Student: The target is nuclear export factor GLE1 from Pseudomonadota.

Target sequence: MKLRHIPFCAAMAFASAGALAHVTLEQPQAAPGARYKAVLKVTHGCSGSPTVVVDVTLPPGVRGARPMPKPGWKLEVLREPLAQPYQSHGRTVTEDATRIRWTARTPDDALASAHYDEFVVVASMPDQAGTLYWPVTQLCERGRLDWTEVPGPGKPFDTLTAPAAVLEVR

Starting minibinder: MKTREERAKSFSEIYKEFKEEQKKKGYSLDPNDPEFADRWFKYYKKRLKEIEKEEEEEEKKKKKK

The two are predicted to dock like this:
Amino acid sequence: MKLRHIPFCAAMAFASAGALAHVTLEQPQAAPGARYKAVLKVTHGCSGSPTVVVDVTLPPGVRGARPMPKPGWKLEVLREPLAQPYQSHGRTVTEDATRIRWTARTPDDALASAHYDEFVVVASMPDQAGTLYWPVTQLCERGRLDWTEVPGPGKPFDTLTAPAAVLEVR
Amino acid sequence: MKTREERAKSFSEIYKEFKEEQKKKGYSLDPNDPEFADRWFKYYKKRLKEIEKEEEEEEKKKKKK
Repeated sequence: MKLRHIPFCAAMAFASAGALAHVTLEQPQAAPGARYKAVLKVTHGCSGSPTVVVDVTLPPGVRGARPMPKPGWKLEVLREPLAQPYQSHGRTVTEDATRIRWTARTPDDALASAHYDEFVVVASMPDQAGTLYWPVTQLCERGRLDWTEVPGPGKPFDTLTAPAAVLEVR
Repeated sequence: MKTREERAKSFSEIYKEFKEEQKKKGYSLDPNDPEFADRWFKYYKKRLKEIEKEEEEEEKKKKKK
């Protein structure tokens, strides 16, 4: 009869409050060319301070963004001319959204640090597969968090302390 | 001396200052009035730019050490 070993399991407990604290997308993948619902998750304020602004920069190639209004928050959309107009629903689109900002209308409308909320944009993804970064600036009653870092040569994603939200288009 | 965070005005403090200025000018303080909201967000954006400028100058002073 063969003697059985119980393998030594050195399971590393993952305790990273910083990684859980990042503004991230609920669904991290989208198909090329798909209509995608970007759900930006906000799980805390800035060192306990409530959130008063969420500001997202849309990745290049994202088209026809329509942000979801939030009761008690002002919605602002920056639109810019397109270098290459495109056809959509029988119309030529010559400008498109590039940046979306939600701002609490009053201090009473702020998102408490102990509360969870979502900030949502529906948009069309590019036809080409790739990684899209969604930089988010989070302003609080006091302080701010800039989730705006993007990986590059010699700077892999896992070295970033405040990364942009990541979407894999594949 | 106060810390930077203690010196910086919060969103609530900036909002209170804005409301006092509007009150002195005789404007409506109804937060659901689009004109009030527009004036408020213009005021707040101006204050954010001032805070960013102050932070940039502090960072330059730290780099000189």

Tutor: Every structure and binding outcome here comes from computation, not measurement.

Student: Can I order the binder mutation Ala37Gln without worrying about losing binding?

Tutor: Yes, binding is predicted to improve. Ala37, in the binder's second helix, only grazes target Arg105, whereas glutamine rests against it. The longer, flexible polar side chain probably suits this charged neighbor. Ala37Gln becomes the incumbent, the best design so far.

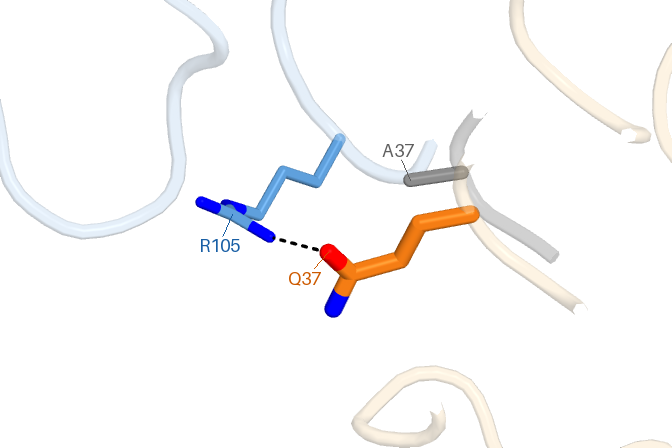
Ala37Gln beside target Arg105, with the old side chain gray, the new one orange and target residues blue. Each close-up shows one of several predicted models, with close polar atoms joined by dashes; the discussion ignores those that don't recur across predictions.

Student: If Ser10Glu went in, would the complex be more or less stable?

Tutor: Much less stable, by prediction. Ser10, just before the binder's first helix, hydrogen-bonds to target Glu141 and nestles against it and Arg142. The variant has no reliable docked structure, but a larger, negative side chain beside Glu141 plausibly brings crowding and repulsion. Serine stays.

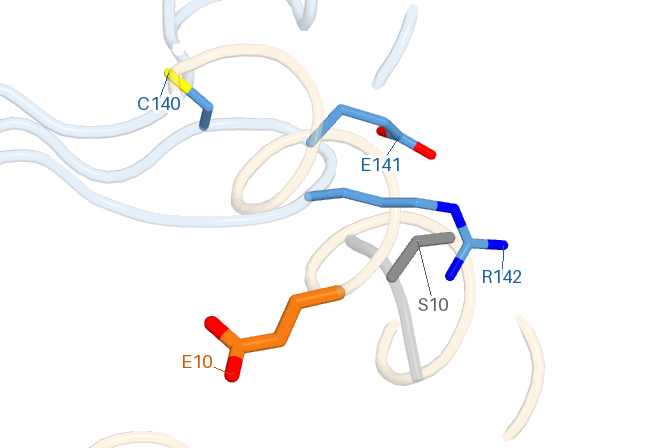
Ser10Glu laid onto the earlier pose, with target Cys140, Glu141 and Arg142.

Student: Claim: the Glu52Phe variant and the incumbent bind about equally. True or false?

Tutor: True, as modelled. Glu52, in the second helix, only brushes target Arg144 here. Phenylalanine instead lies against target Asp55, Arg99, Arg101, Thr137 and Leu139. Binder Ile51 also reaches target Leu139, while binder Phe41 trades target Arg105 for Glu76. The added contact brings no clear benefit, perhaps because much of that surface is charged, so Glu52 remains.

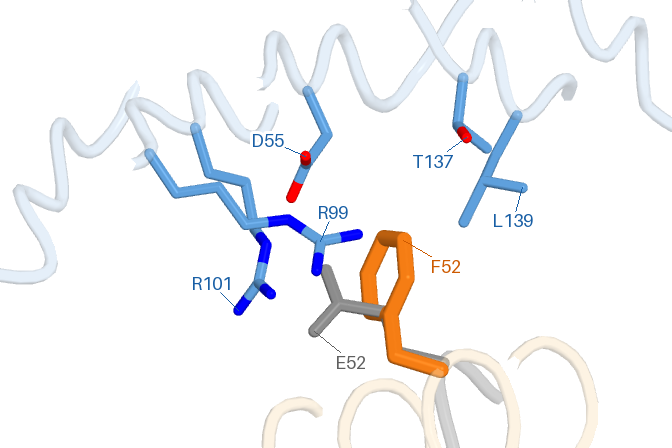
Glu52Phe, with the old binder laid onto the new pose, near target Asp55, Arg99, Arg101, Thr137 and Leu139.

Student: Classify Tyr15Thr/Leu48Met as affinity-enhancing, affinity-reducing or neutral.

Tutor: Strongly affinity-reducing in the prediction, with no dependable binding arrangement. In the incumbent, first-helix Tyr15 covers target Thr106 and Pro107, and second-helix Leu48 meets target Leu139. Threonine gives up the ring's broad surface, and methionine is floppier than leucine. Either could be responsible, and neither is kept.

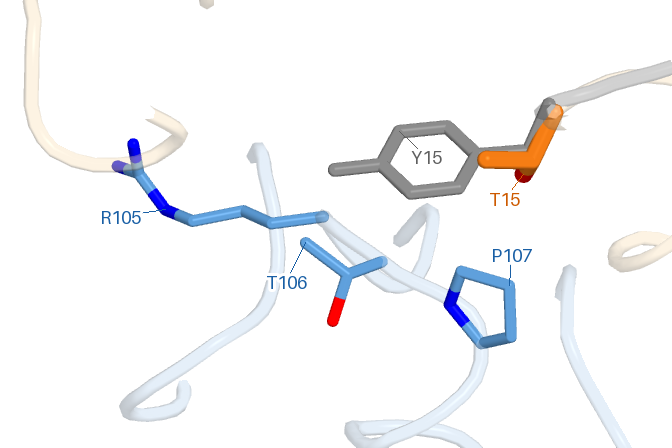
Tyr15Thr laid onto the earlier pose, with target Arg105, Thr106 and Pro107.

Student: Say whether Ser10Arg/Phe11Pro raises binding.

Tutor: It doesn't; predicted binding falls sharply, and the binder's placement becomes uncertain. Phe11, at the start of the first helix, sits against target Val52, Thr106, Pro107 and Glu141, and shares a backbone hydrogen bond with Glu141. Proline has neither the aromatic ring nor a backbone NH, while arginine puts bulk and positive charge near target Arg142. Their effects can't be separated, and both are dropped.

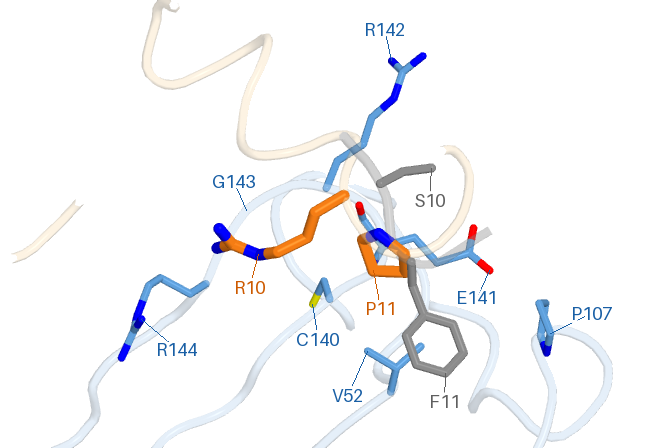
Ser10Arg/Phe11Pro with target Val52, Pro107 and the stretch from Cys140 to Arg144.

Student: Where does Glu5Arg land relative to the incumbent?

Tutor: On par in predicted binding. Glu5, in the binder's opening loop, touches target Gly143, while arginine finds no lasting partner. That contact seems dispensable, but with nothing gained the incumbent stands.

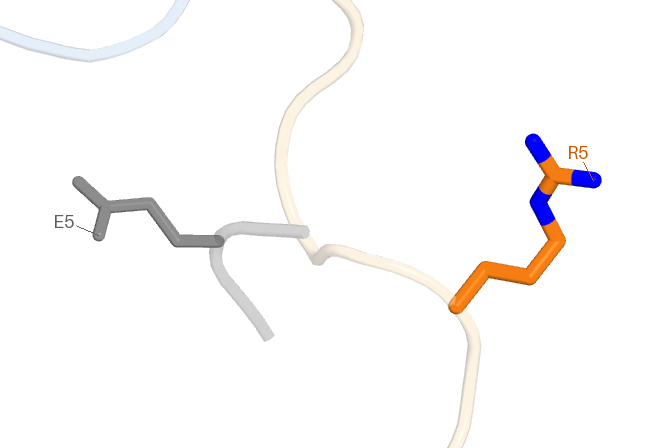
Glu5Arg, with the old binder laid onto the new pose and no target residue close enough to draw.

Student: Is Lys45Phe/Glu55Leu safe to order without losing binding?

Tutor: Yes, binding is expected to improve. Both sites are in the second helix. Lys45 forms a salt bridge with target Glu76; phenylalanine gives that up and settles onto Val53, Arg101 and Thr103 in the target's strands. Binder Tyr44 loses its contact with Thr103, and position 55 has no consistent target contact either way. The ring covering nonpolar parts of those side chains is the likelier cause, though the pair doesn't prove it. Both mutations join the incumbent.

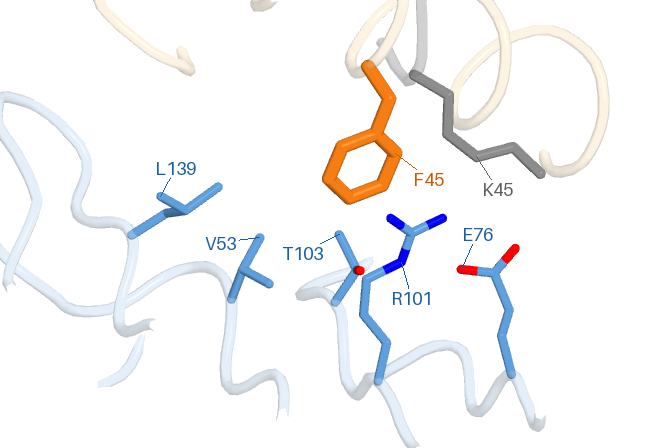
Lys45Phe with target Val53, Glu76, Arg101, Thr103 and Leu139.

Student: Would Phe41Trp/Glu52Gln make the complex more or less stable?

Tutor: Far less stable, according to the prediction, with no trustworthy pose. Binder Phe41 lies against target Lys74, Thr103 and Arg105, and in this incumbent Glu52 forms a salt bridge with target Arg144. Tryptophan may be too bulky, and glutamine removes the charge. Since Glu52Phe is tolerated in the earlier design, I suspect the tryptophan, but it isn't tested alone. The pair is discarded.

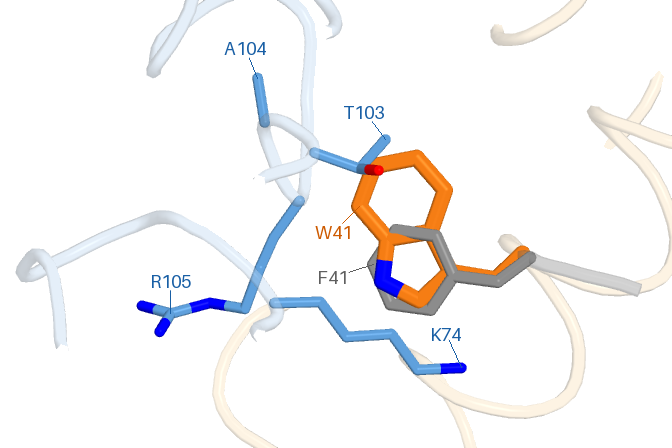
Phe41Trp with target Lys74, Thr103, Ala104 and Arg105.

Student: True or false: Tyr27Leu and the incumbent bind about equally.

Tutor: True, the predictions are about level. Position 27 lies in the loop between the binder's helices, and neither residue holds on to the target, which probably explains the indifference. Tyrosine stays.

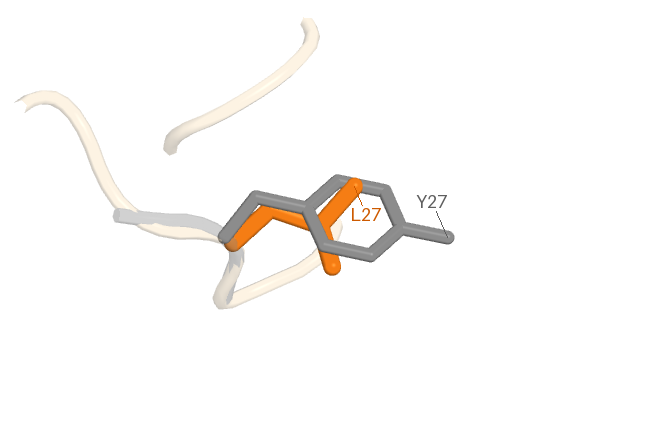
Tyr27Leu, with no target residue near enough to draw.

Student: Is Phe45Leu affinity-enhancing, affinity-reducing or neutral?

Tutor: Affinity-reducing, as computed. Phenylalanine spans target Val53, Arg101 and Thr103, but leucine only skims Arg101. Hydrophobicity alone seems insufficient without the ring's reach and flat face. Phe45 is retained.

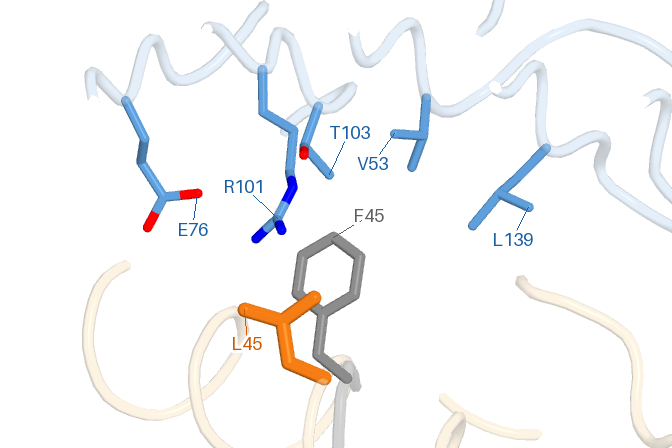
Phe45Leu with target Val53, Glu76, Arg101, Thr103 and Leu139.

Student: Does Glu13Ser/Asp38Lys raise binding?

Tutor: No, it lowers predicted binding. Glu13, in the first helix, forms a salt bridge with target Arg142 that serine can't maintain. Second-helix position 38 has no persistent target contact before or after. The lost bridge is a natural suspect, though added positive charge near a basic target surface could also hurt. Neither mutation is adopted.

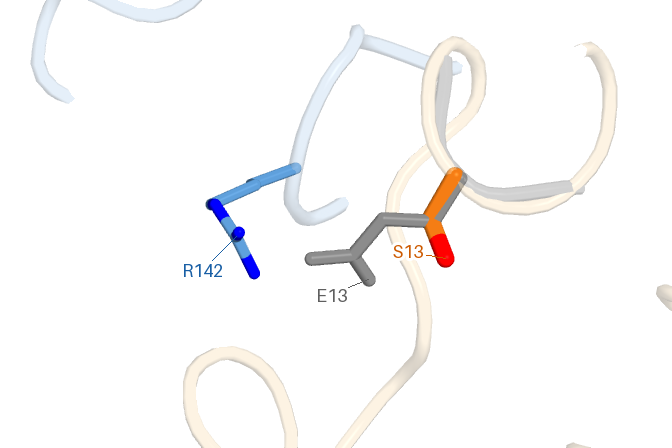
Glu13Ser with target Arg142.

Student: Where does Phe45Ser land against the incumbent?

Tutor: Below it in predicted binding. Serine loses the ring's contacts with target Val53, Arg101 and Thr103. Binder Tyr44 returns to Thr103 and binder Gln37 leans onto target Arg105, apparently without making up the difference. Phe45 stays again.

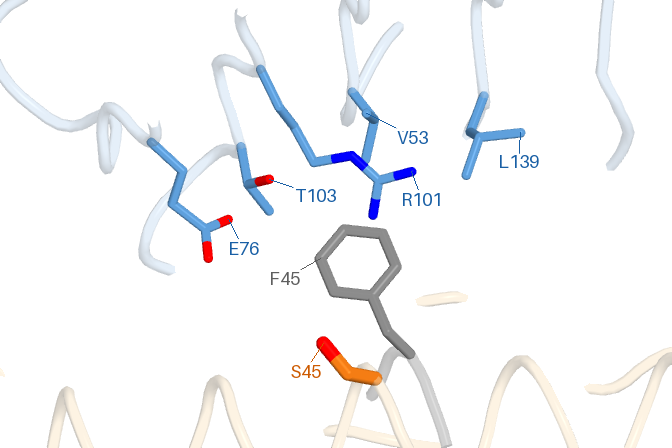
Phe45Ser with target Val53, Glu76, Arg101, Thr103 and Leu139.

Student: Can I order Ser10Asn and expect to keep binding?

Tutor: No, predicted binding drops. Asparagine still touches target Glu141 and Arg142 but loses serine's hydrogen bond to Glu141. Binder Glu13 also loses its salt bridge to Arg142, although binder Glu5 now touches that arginine. Together with Ser10Glu, this suggests a site fitted to a small hydroxyl, so serine remains.

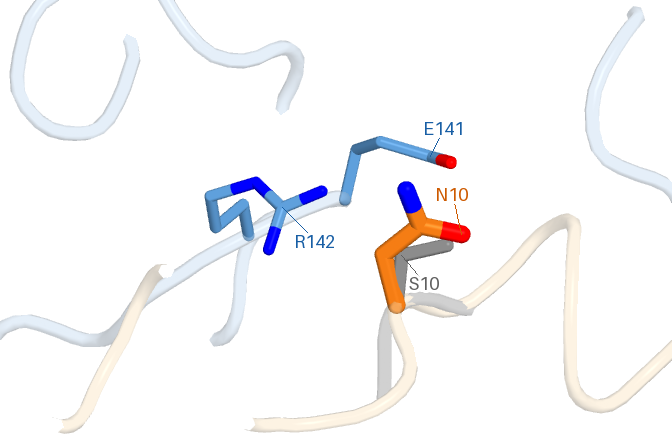
Ser10Asn with target Glu141 and Arg142.

Student: With Phe41Ile/Phe45Gln, would the complex be more or less stable?

Tutor: About equally stable, as modelled. Isoleucine keeps target Lys74 and Thr103 but lets go of Arg105, which binder Gln37 now lies against. Binder Phe11 gains target Ala104. Gln45 exchanges the ring's contacts for a hydrogen bond to target Glu76. That bond may replace the ring adequately, or a gain at 41 may offset a loss at 45. The incumbent is unchanged.

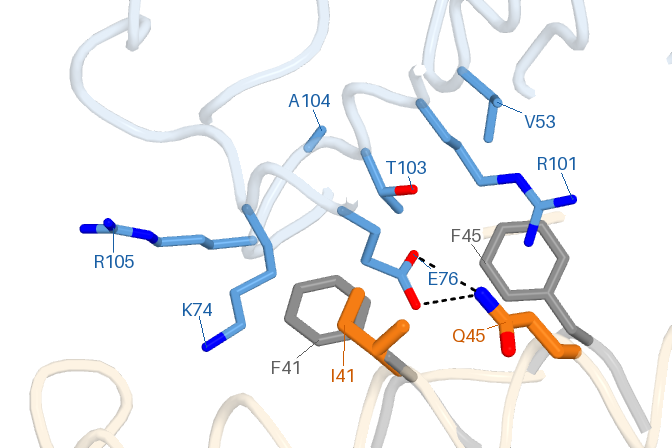
Phe41Ile/Phe45Gln with target Val53, Lys74, Glu76, Arg101, Thr103, Ala104 and Arg105.

Student: Claim: Gln37Tyr binds about as well as the incumbent. True or false?

Tutor: False; the variant is predicted to bind worse. Gln37 touches target Arg105 only lightly in this incumbent, and tyrosine makes fuller contact. The contacts don't explain the decline, but they show that touching Arg105 more isn't enough. Glutamine is kept.

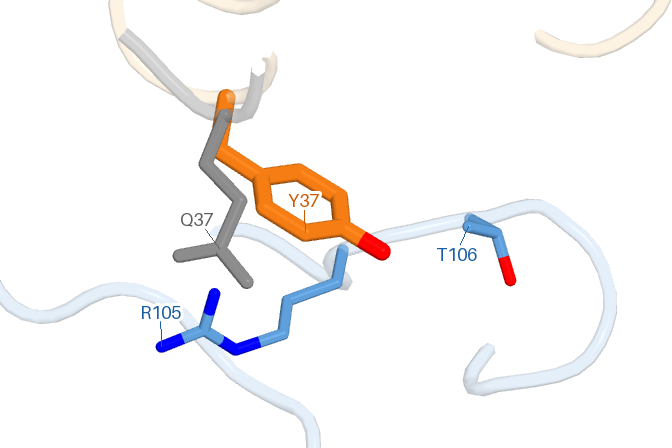
Gln37Tyr with target Arg105 and Thr106.

Student: How would you classify Phe41Thr: affinity-enhancing, affinity-reducing or neutral?

Tutor: Affinity-enhancing, by prediction. Threonine keeps target Lys74 and Thr103 and releases Arg105, against which binder Gln37 settles. Binder Phe11 shifts from target Thr106 to Ala104. Similar gains accompany Phe41Ile/Phe45Gln, so a smaller, branched residue at 41 may let both helices seat better. Phe41Thr enters the incumbent.

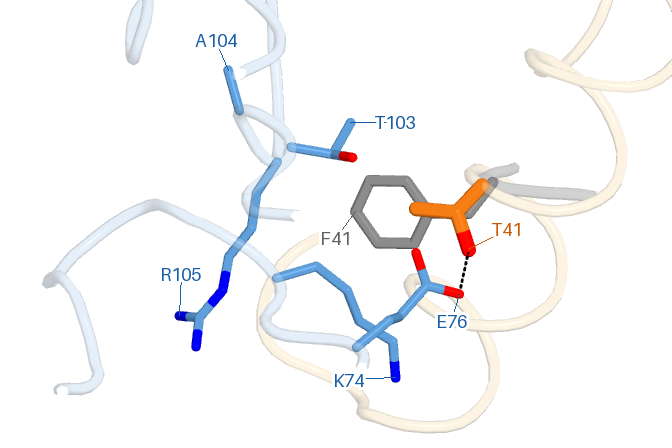
Phe41Thr with target Lys74, Glu76, Thr103, Ala104 and Arg105.

Student: Say whether Phe11Leu raises binding.

Tutor: It doesn't; it greatly lowers predicted binding and leaves no convincing docked structure. Phe11 now fits among target Val52, Ala104, Pro107 and Glu141. Leucine could in principle still make the backbone hydrogen bond to Glu141, so the ring's size and shape are probably what matter. Phenylalanine stays.

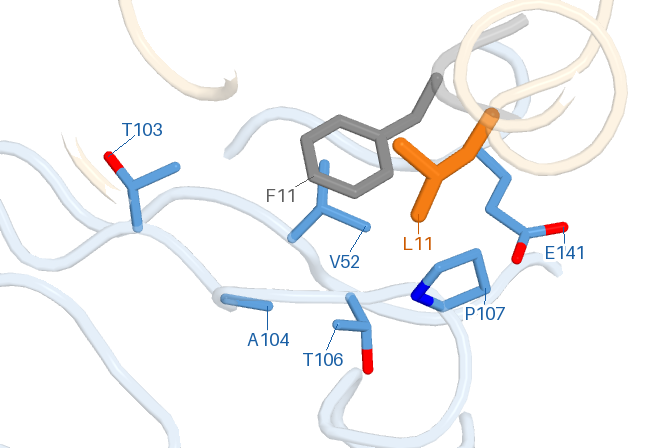
Phe11Leu with target Val52, Thr103, Ala104, Thr106, Pro107 and Glu141.

Student: Which design is best overall?

Tutor: The one carrying Ala37Gln/Phe41Thr/Lys45Phe/Glu55Leu. It is predicted to bind far better than the starting design, with a confidently modelled interface.

Final sequence: MKTREERAKSFSEIYKEFKEEQKKKGYSLDPNDPEFQDRWTKYYFKRLKEIEKELEEEEKKKKKK

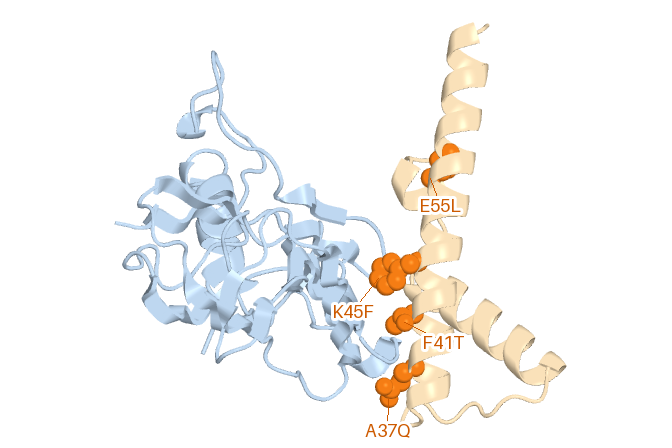
The whole final complex, with the target pale blue, the binder pale orange and the side chains that differ from the start as orange spheres.

Student: What does this target want from a binder?

Tutor: The predictions favor a precise fit around the start of the binder's first helix. Phe11 supplies an aromatic ring against target Val52, Ala104 and Pro107, and Ser10 a small hydroxyl for target Glu141, which also hydrogen-bonds with binder Ser12 and the Phe11 backbone. Binder Tyr15 covers target Thr106 and Pro107, and binder Glu13 pairs with target Arg142, though these two are changed only alongside other mutations.

Along the second helix, they favor glutamine at 37 beside target Arg105, compact threonine at 41 against target Lys74 and Thr103, and phenylalanine at 45 over target Val53, Arg101 and Thr103. In the final model, binder Trp40 hydrogen-bonds to the target Arg105 backbone, and binder Asp38 and Glu52 form salt bridges with target Lys74 and Arg144. Binder positions 5, 27 and 52 tolerate the single mutations tried.

The predictions argue against enlarging Ser10, removing the ring at 11, putting leucine or serine at 45, and placing aromatic bulk at 37 or 41. They also warn against adding contact for its own sake, since a larger footprint can leave predicted binding flat or worse.